Editing an antibody Fv against mannose-binding protein C

The target was the C-type lectin domain of rat (Rattus norvegicus) mannose-binding protein C: NVGKKYFMSSVRRMPLNRAKALCSELQGTVATPRNAEENRAIQNVAKDVAFLGITDQRTENVFEDLTGNRVRYTNWNEGEPNNVGSGENCVVLLTNGKWNDVPCSDSFLVVCE

The starting Fv, with VH and VL each numbered sequentially, was: VH: DVQLQESGPSLVKPSQTLSLTCSVTGDSIKRNLWSWIRKFPGNRLEYMGYVFTSGNPLYNPSLKSRISITRDTSKNQYYLDLNSVTTEDTATYYCANLDEDYWGQGTLVTVSA VL: DIVLTQSPATLSVTPGNSVSLSCRASQSVSQFLHWYQQKSHESPRLLIKYGSELESGIPSRFSGSGSGTDFTLSINSVETEDFGMYFCQQVLILLVTFGGGTKLEIK

Predicted complex (target, then binder):
């Protein structure tokens, strides 16, 4: 039995580099949903749009978790990722549970696992 | 141009409920995190709680049994109810959005027999 | 809970001189500390984010330093408009907490 992950949301919004630092200080990492059940759990904890621990910073259009492993589960919103404007290398969970790509410098809530 | 304005009684008797309203103009309370903070006569600031975009609150544990924060999105207002007040609840009460640094002007509430 | 201790409680200074205000956290907050100013009859105003980032519109005579448990707000060449209360605030964990404040007053 794989143990359940515990998710915790920040109260304030921040860019990804601050989000990574917050979760690291809490001895965790920015949450990465691995299946639909985890995606719903993160959605339930996040009270607004939140970063996921997923980027394509290393290789454009190759989305990886923050340890560099390619993600297999995805839940992109219709038409996403669209890469409108270069630099949208980060991923957020929208309030409806779907994913969107965004600039890593924009500020969003953070869910730590 | 975002404005927050506290309203409610300036005098409340011990054991009664302190009820305040925050009226927000220039932004929708559905989209942000909205808080209540108070400043005691000795200049100590205390976070009381937030209401999230979902409408769910998060309270300071020291107040949890006495506090209620609610909102009415049709009026663009959110509310503080603090039950069973004592003279130690005398303070200036602020509504605020801490993420964007919007604060109301504050309202002094005195708890006195 | 994370307790923030500010010192001194009151700091008297002649305009033109520089000051430093201290905020000490009971456990590490990494970089997750903000500074606020509150003048008489006004609401608090954000000055410094994340220990050292100057908020837009704040004069450059304000600066912040430190990380972990020890943080300093510095005001170079204090102006008469700077007198008032200064608070630190930790934003690492969900229960946001404030320090007890330092009153900056004219000497």
């Amino acid at each position: 039995n794989v143990g359940k992950k515990y998710f915790m949301s920040s109260v304030r919004r921040m860019p990804l580099n601050r989000a990574k630092a917050l979760c690291s200080e809490l001895q965790g990492t920015v949450a990465t949903p691995r299946n639909a059940e985890e995606n719903r759990a993160i959605q339930n904890v996040a009270k607004d749009v939140a970063f996921l621990g997923i980027t394509d910073q290393r290789t454009e259009n190759v989305f990886e978790d923050l340890t560099g492993n390619r993600v297999r589960y995805t839940n992109w919103n219709e038409g996403e990722p669209n890469n409108v404007g270069s630099g949208e290398n980060c991923v957020v969970l929208l309030t409806n549970g779907k994913w969107n790509d965004v600039p890593c410098s924009d500020s969003f809530l953070v869910v730590c696992e | 141009d975002v404005q927050l304005q506290e309203s409610g009684p300036s005098l409340v008797k011990p054991s009664q409920t302190l009820s305040l309203t925050c009226s927000v103009t220039g932004d929708s309370i559905k989209r942000n995190l909205w808080s209540w903070i108070r400043k005691f006569p000795g200049n100590r600031l205390e976070y009381m709680g937030y209401v999230f975009t979902s409408g769910n609150p998060l309270y300071n544990p020291s107040l949890k049994s006495r506090i209620s924060i609610t909102r009415d999105t049709s009026k663009n207002q959110y509310y503080l109810d603090l039950n069973s007040v004592t003279t130690e609840d005398t303070a200036t009460y602020y509504c605020a959005n801490l993420d964007e640094d919007y604060w109301g002007q504050g309202t002094l509430v005195t708890v006195s027999a | 809970d994370i307790v923030l201790t500010q010192s001194p409680a009151t700091l008297s200074v002649t305009p033109g001189n520089s000051v430093s205000l201290s905020c000490r956290a009971s456990q590490s907050v990494s970089q997750f500390l903000h500074w606020y100013q509150q003048k008489s009859h006004e609401s608090p105003r954000l000055l410094i984010k994340y220990g050292s980032e100057l908020e837009s519109g704040i004069p450059s005579r304000f600066s912040g330093s430190g990380s972990g448990t020890d943080f300093t707000l510095s005001i170079n060449s204090v102006e008469t408009e700077d007198f008032g209360m200064y608070f630190c605030q930790q934003v690492l964990i969900l229960l946001v907490t404030f320090g007890g404040g330092t009153k900056l007053e004219i000497k």

All structures and outcomes were computed rather than measured, with each effect judged by comparing predicted interfaces.

Candidate 1. VL Tyr50→Leu replaced a CDR-L2 ring that lay against the target's Arg18. Checked in silico, it looked like a downgrade from the parent, here the starting Fv, and was dropped. The complex could not be modelled with confidence, so the leucine's contacts were unknown. A flat aromatic face often suits arginine's guanidinium group, and leucine may have been a poor substitute.

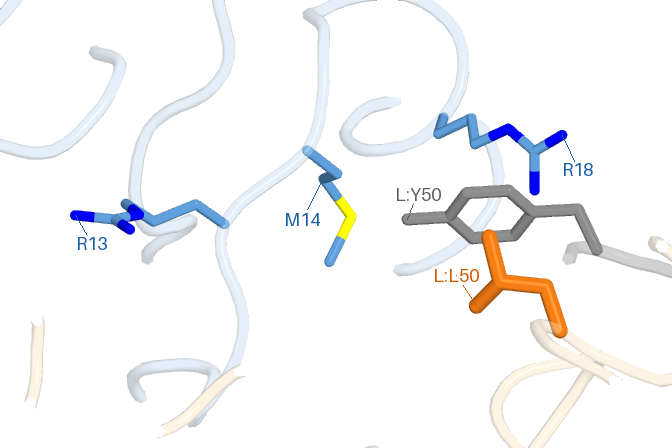
VL Tyr50→Leu, with the old side chain in gray, the new one in orange, and target Arg13, Met14 and Arg18 in blue. In every panel, a dashed line is a polar contact in that particular model; some don't hold up in repeat predictions, and the text doesn't count them.

Candidate 2. VH Leu98→Phe enlarged a CDR-H3 residue whose backbone hydrogen-bonded to target Arg12. Against the parent, predicted binding was weaker, and leucine stayed. No reliable binding geometry emerged. Although any residue has a backbone to offer, a bulky ring could have kept this one from settling beside the arginine.

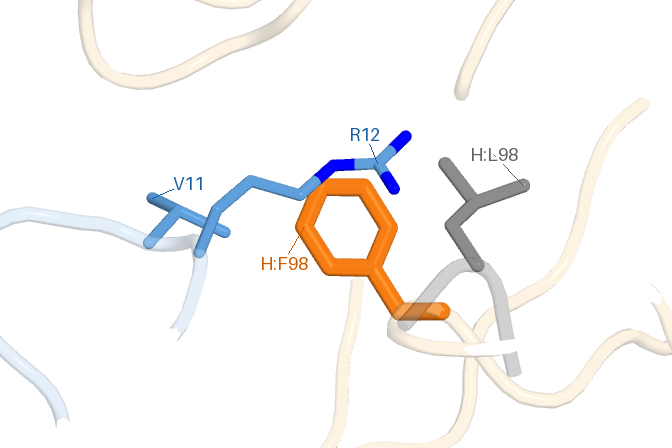
VH Leu98→Phe beside target Val11 and Arg12.

Candidate 3. VH Asp99→Phe changed the next CDR-H3 residue, which formed salt bridges with target Arg12 and Arg13. With phenylalanine in place, binding was predicted to be weaker than the parent's, so the edit was discarded. The Fv's placement was again uncertain, but the likely cost was the removal of a negative charge facing two positive ones.

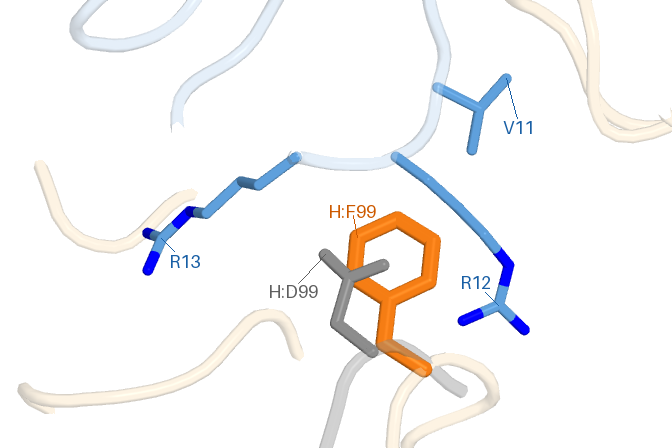
VH Asp99→Phe with target Val11, Arg12 and Arg13.

Candidate 4. VL Leu94→Asn put a polar amide in CDR-L3, where leucine had rested on target Ser10 and Val11. The computed result was a large upgrade, and this candidate became the parent. The asparagine only grazed target Ser9 and Val11, and VH Asp99 lost its salt bridge to target Arg13, so the contacts did not explain the gain. An amide might suit the exposed backbone of this target loop better than a hydrocarbon does.

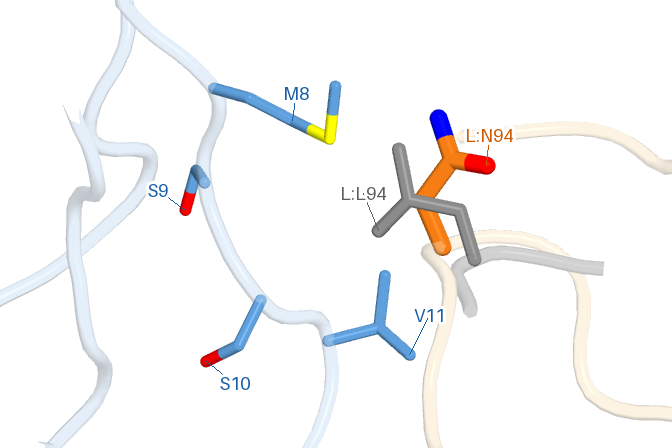
VL Leu94→Asn along target Met8, Ser9, Ser10 and Val11.

Candidate 5. VL Tyr50→Ile exchanged the CDR-L2 ring beside target Arg18 for a branched aliphatic side chain. Compared with the parent, modelled binding was far weaker, and tyrosine was retained. The predicted arrangement was too uncertain to read contacts from. Since leucine had also fared poorly here, hydrophobicity alone seemed insufficient, and the arginine probably favored tyrosine's ring, its hydroxyl or both.

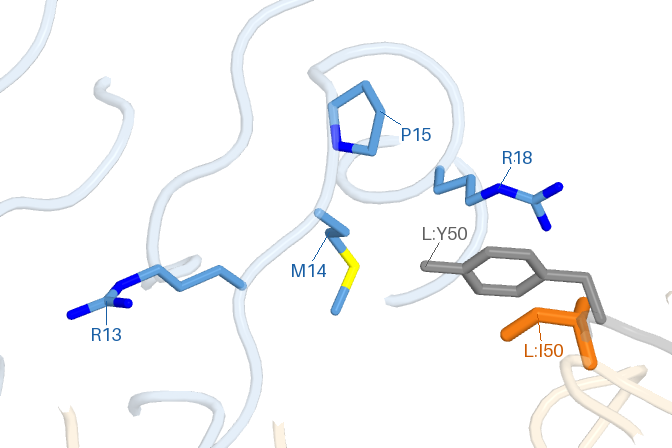
VL Tyr50→Ile near target Arg13, Met14, Pro15 and Arg18.

Candidate 6. VL Val29→Ile added one carbon to a CDR-L1 residue in marginal contact with target Glu25. With isoleucine there, predicted binding was stronger than the parent's, and the edit was carried forward. Its own contact remained marginal. Elsewhere, VL Asn94 settled against target Ser10 and hydrogen-bonded to the backbone of target Val11, while VH Phe52 traded target Leu109 for Val11. The benefit was therefore probably indirect, perhaps from a small adjustment in how the loops sat.

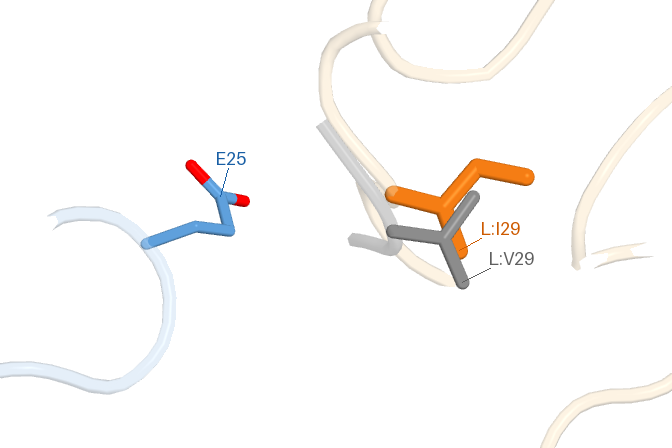
VL Val29→Ile and target Glu25.

Candidate 7. VL Gln31→Asp placed an acid in CDR-L1, where glutamine had both hydrogen-bonded to target Arg18 and lain along it. In silico this was a large downgrade, and the parent stood. The aspartate did form a salt bridge with Arg18. However, VH Asp99 lost its hydrogen bond to the target's Arg13 backbone, and VL Asn94 lost both its bond to the target's Ser9 backbone and its contact with Ser10. Pairing the shorter side chain with the arginine may have pulled the rest of the interface out of register.

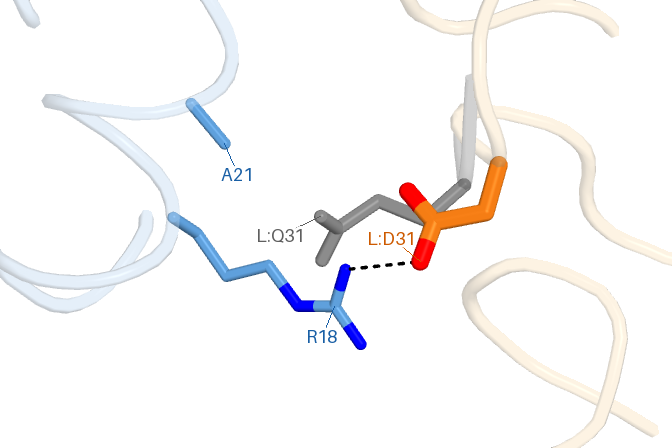
VL Gln31→Asp facing target Arg18 and Ala21.

Candidate 8. VH Leu58→Trp introduced a large ring at a CDR-H2 position that only brushed target Val11. Set against the parent, it was predicted to be equivalent and was not adopted. Tryptophan found no consistent partner on the target. VH Tyr50 gained contact with target Lys47, but VH Phe52 left target Val11, and VL Asn94 loosened its hold on target Ser10 and Val11. These shifts may have roughly cancelled.

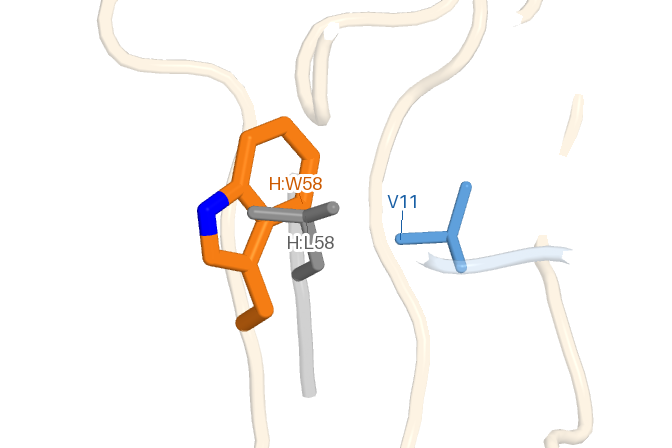
VH Leu58→Trp shown with target Val11.

Candidate 9. VL His34→Asp put a negative charge at a CDR-L1 position in faint contact with target Arg12. With this edit, the Fv was expected to bind more weakly than the parent, so histidine stayed. A salt bridge to Arg12 appeared, as did new VH contacts with target Lys47 and Asp48. Yet VL Gln89 lost its hydrogen bond to Arg12, and packing was lost between VH Phe52 and target Val11 and between VL Gln31 and target Arg18. The extra acid plausibly disturbed an arginine that was already well accommodated.

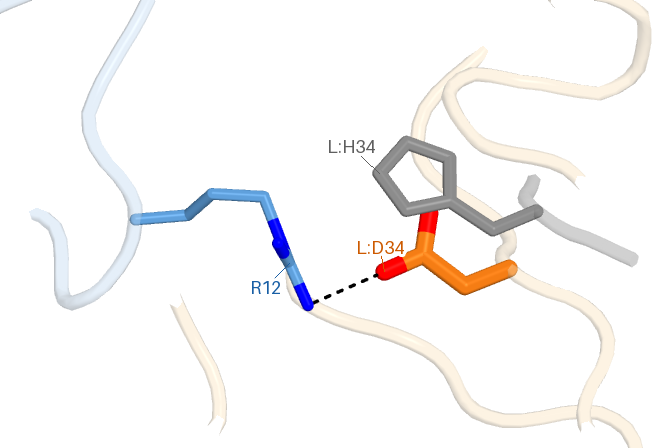
VL His34→Asp next to target Arg12.

Candidate 10. VH Leu98→Val shortened the CDR-H3 residue whose backbone bonded to target Arg12. The prediction showed a downgrade, and the edit was set aside. Valine touched Arg12 but lacked the backbone bond, and the arginine also lost its salt bridge with VH Asp99 and its hydrogen bond with VL Gln89. As both a larger and a smaller residue had done worse, leucine's particular shape seemed to help organize this site.

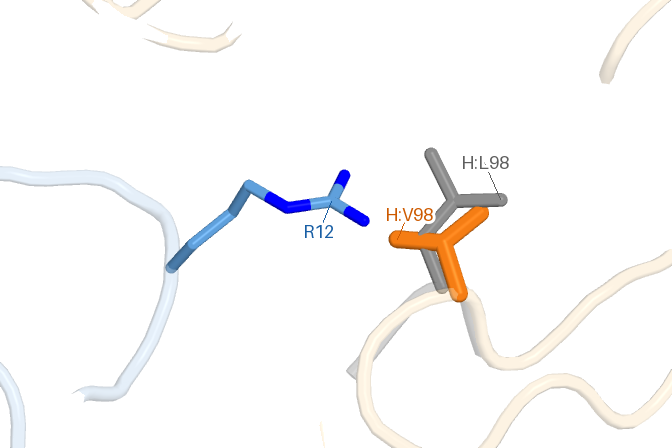
VH Leu98→Val alongside target Arg12.

Candidate 11. VL Phe32→Tyr added a hydroxyl to the CDR-L1 ring that sat on Ala21 and Leu22 of the target helix. Relative to the parent, computed binding was far weaker, and phenylalanine was kept. Tyrosine preserved those contacts, reached target Met14 and hydrogen-bonded to the target backbone at Arg18 and Leu22. Further contacts formed elsewhere, but VL Asn94 lost its bond to the target's Ser9 backbone, VH Phe52 left target Val11, and VL Gln31 no longer lay along Arg18. Fitting a hydroxyl into this nonpolar patch may have displaced the Fv at a cost the added contacts could not repay.

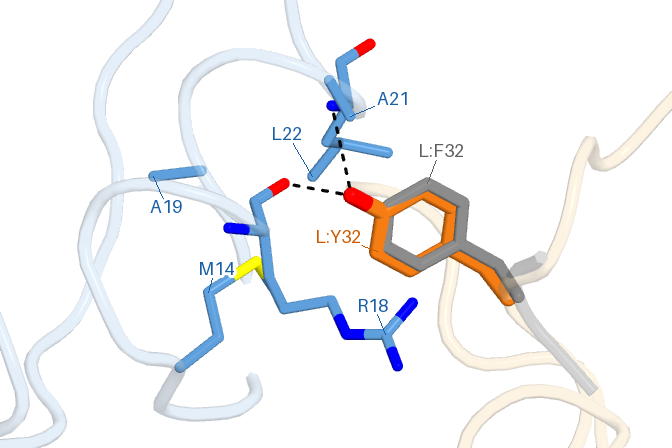
VL Phe32→Tyr among target Met14, Arg18, Ala21 and Leu22.

Candidate 12. VH Leu58→Asp brought an acid to the CDR-H2 position at the fringe of target Val11. With aspartate in place, modelled binding was stronger, and this candidate became the parent. The new side chain made only light contact with target Val11 and Lys47, with no salt bridge. Longer-range attraction to the lysine, or better hydration at the interface edge, could explain why aspartate helped where tryptophan had not.

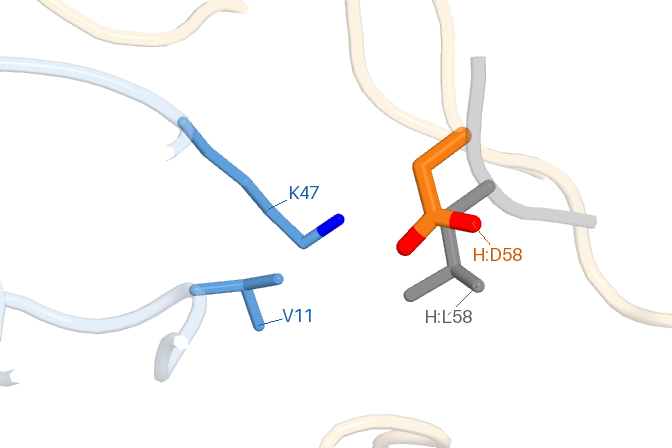
VH Leu58→Asp near target Val11 and Lys47.

Candidate 13. VH Leu98→Val was tried on the updated parent, in which this CDR-H3 leucine both nestled against target Arg12 and bonded to it through the backbone. Checked computationally, it again looked like a downgrade and was dropped. This time the hydrogen bond survived and the packing disappeared. In neither background did valine provide both, which supported the idea that leucine's shape mattered.

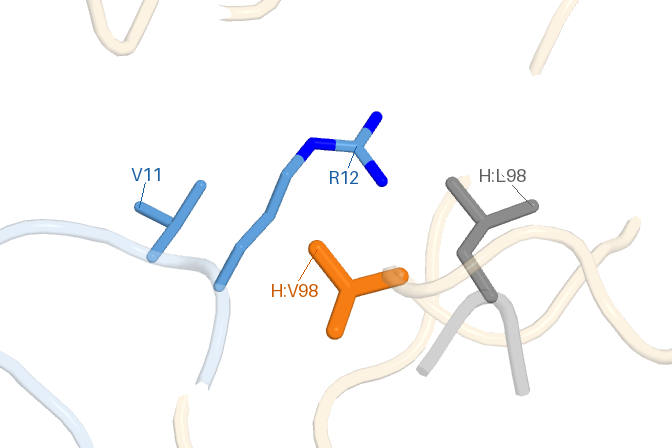
VH Leu98→Val with target Val11 and Arg12.

Candidate 14. VH Asp99→Ile replaced the CDR-H3 acid, which in this parent lay against target Arg12 and Arg13, formed salt bridges with both and hydrogen-bonded to the Arg13 backbone. Versus the parent, predicted binding was weaker, so aspartate remained. Isoleucine touched target Val11, Arg13 and Leu109 but made no polar bonds. Surrounding contacts reshuffled, including a new salt bridge from VH Arg31 to target Asp48. As with phenylalanine, nonpolar bulk apparently could not replace charge pairing.

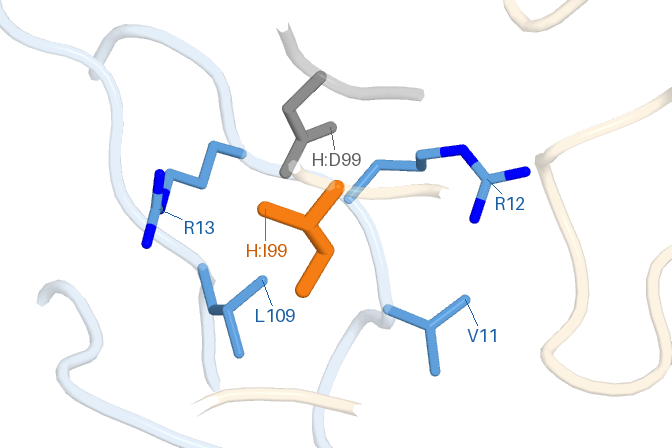
VH Asp99→Ile amid target Val11, Arg12, Arg13 and Leu109.

Candidate 15. VL Phe32→Ile removed the CDR-L1 ring from target Ala21 and Leu22. With isoleucine there, binding was computed to be far weaker than the parent's, and the edit was rejected. Of those two contacts, only Leu22 remained. VL Leu92 also came away from target Glu25, and VL Asn94 lost its bond to the target's Ser9 backbone and its contact with Ser10. As in the tyrosine variant, VL Ile93 moved onto target Met8 and Ser9, suggesting that phenylalanine's exact fit set the position of the neighboring loop.

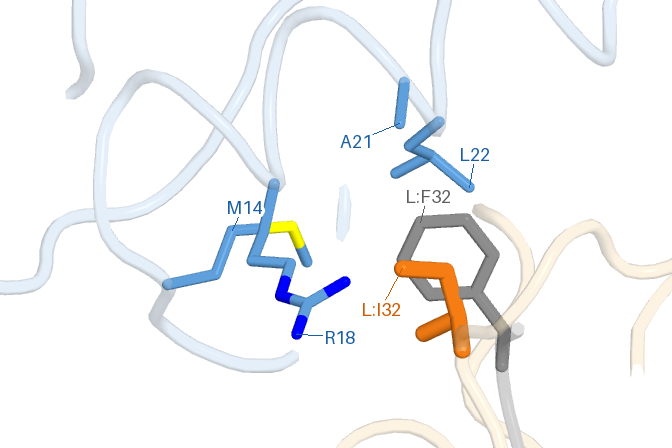
VL Phe32→Ile beside target Met14, Arg18, Ala21 and Leu22.

Candidate 16. VH Arg31→Ser trimmed a CDR-H1 residue that had no persistent contact with the target. In silico it looked like a wash, and the parent was unchanged. Serine just skimmed target Arg13, so this position probably contributed little with either side chain.

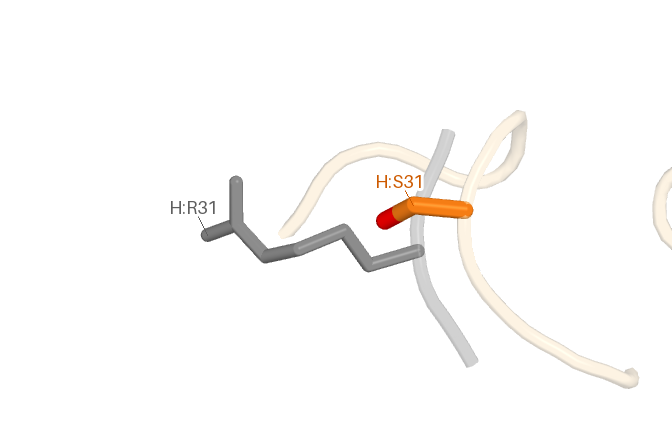
VH Arg31→Ser, with no target residue close enough to be drawn.

The best design overall was candidate 12, carrying VL Leu94→Asn + VL Val29→Ile + VH Leu58→Asp. It was predicted to bind far better than the starting Fv, and its interface was modelled with confidence.

Its sequence was: VH: DVQLQESGPSLVKPSQTLSLTCSVTGDSIKRNLWSWIRKFPGNRLEYMGYVFTSGNPDYNPSLKSRISITRDTSKNQYYLDLNSVTTEDTATYYCANLDEDYWGQGTLVTVSA VL: DIVLTQSPATLSVTPGNSVSLSCRASQSISQFLHWYQQKSHESPRLLIKYGSELESGIPSRFSGSGSGTDFTLSINSVETEDFGMYFCQQVLINLVTFGGGTKLEIK

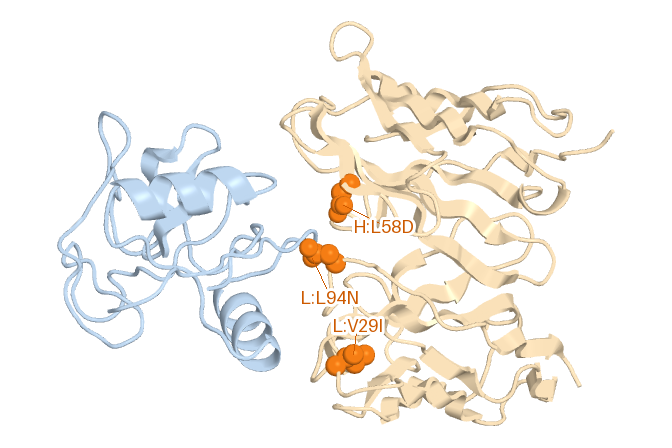
The final complex, with the target in pale blue, the binder in pale orange and the side chains that differ from the start as orange spheres.

The predictions favored a binder that engaged both the target's Ser9 to Arg13 loop and the adjoining helix. At the loop, they favored an acid at VH 99 for Arg12 and Arg13, with leucine at VH 98 and with VL Gln89 and Val91 completing the site around Arg12. A small amide at VL 94 suited the backbone of target Ser9 and Val11, while VH Tyr50 and Phe52 covered Val11. At the helix, the preferred residues were phenylalanine at VL 32 for Ala21 and Leu22, and tyrosine at VL 50 and glutamine at VL 31 for Arg18, which already had a charge partner in VL Glu53. Isoleucine at VL 29 and aspartate at VH 58 helped from the margins despite little direct contact.

The predictions disfavored making VH 99 hydrophobic, resizing VH 98, replacing the VL 32 or VL 50 ring with an aliphatic side chain, and adding a hydroxyl at VL 32. Acids at VL 31 and VL 34 were also disfavored, even though each formed a salt bridge. On this target, a new contact appeared to be worth little when it came at the expense of those already in place.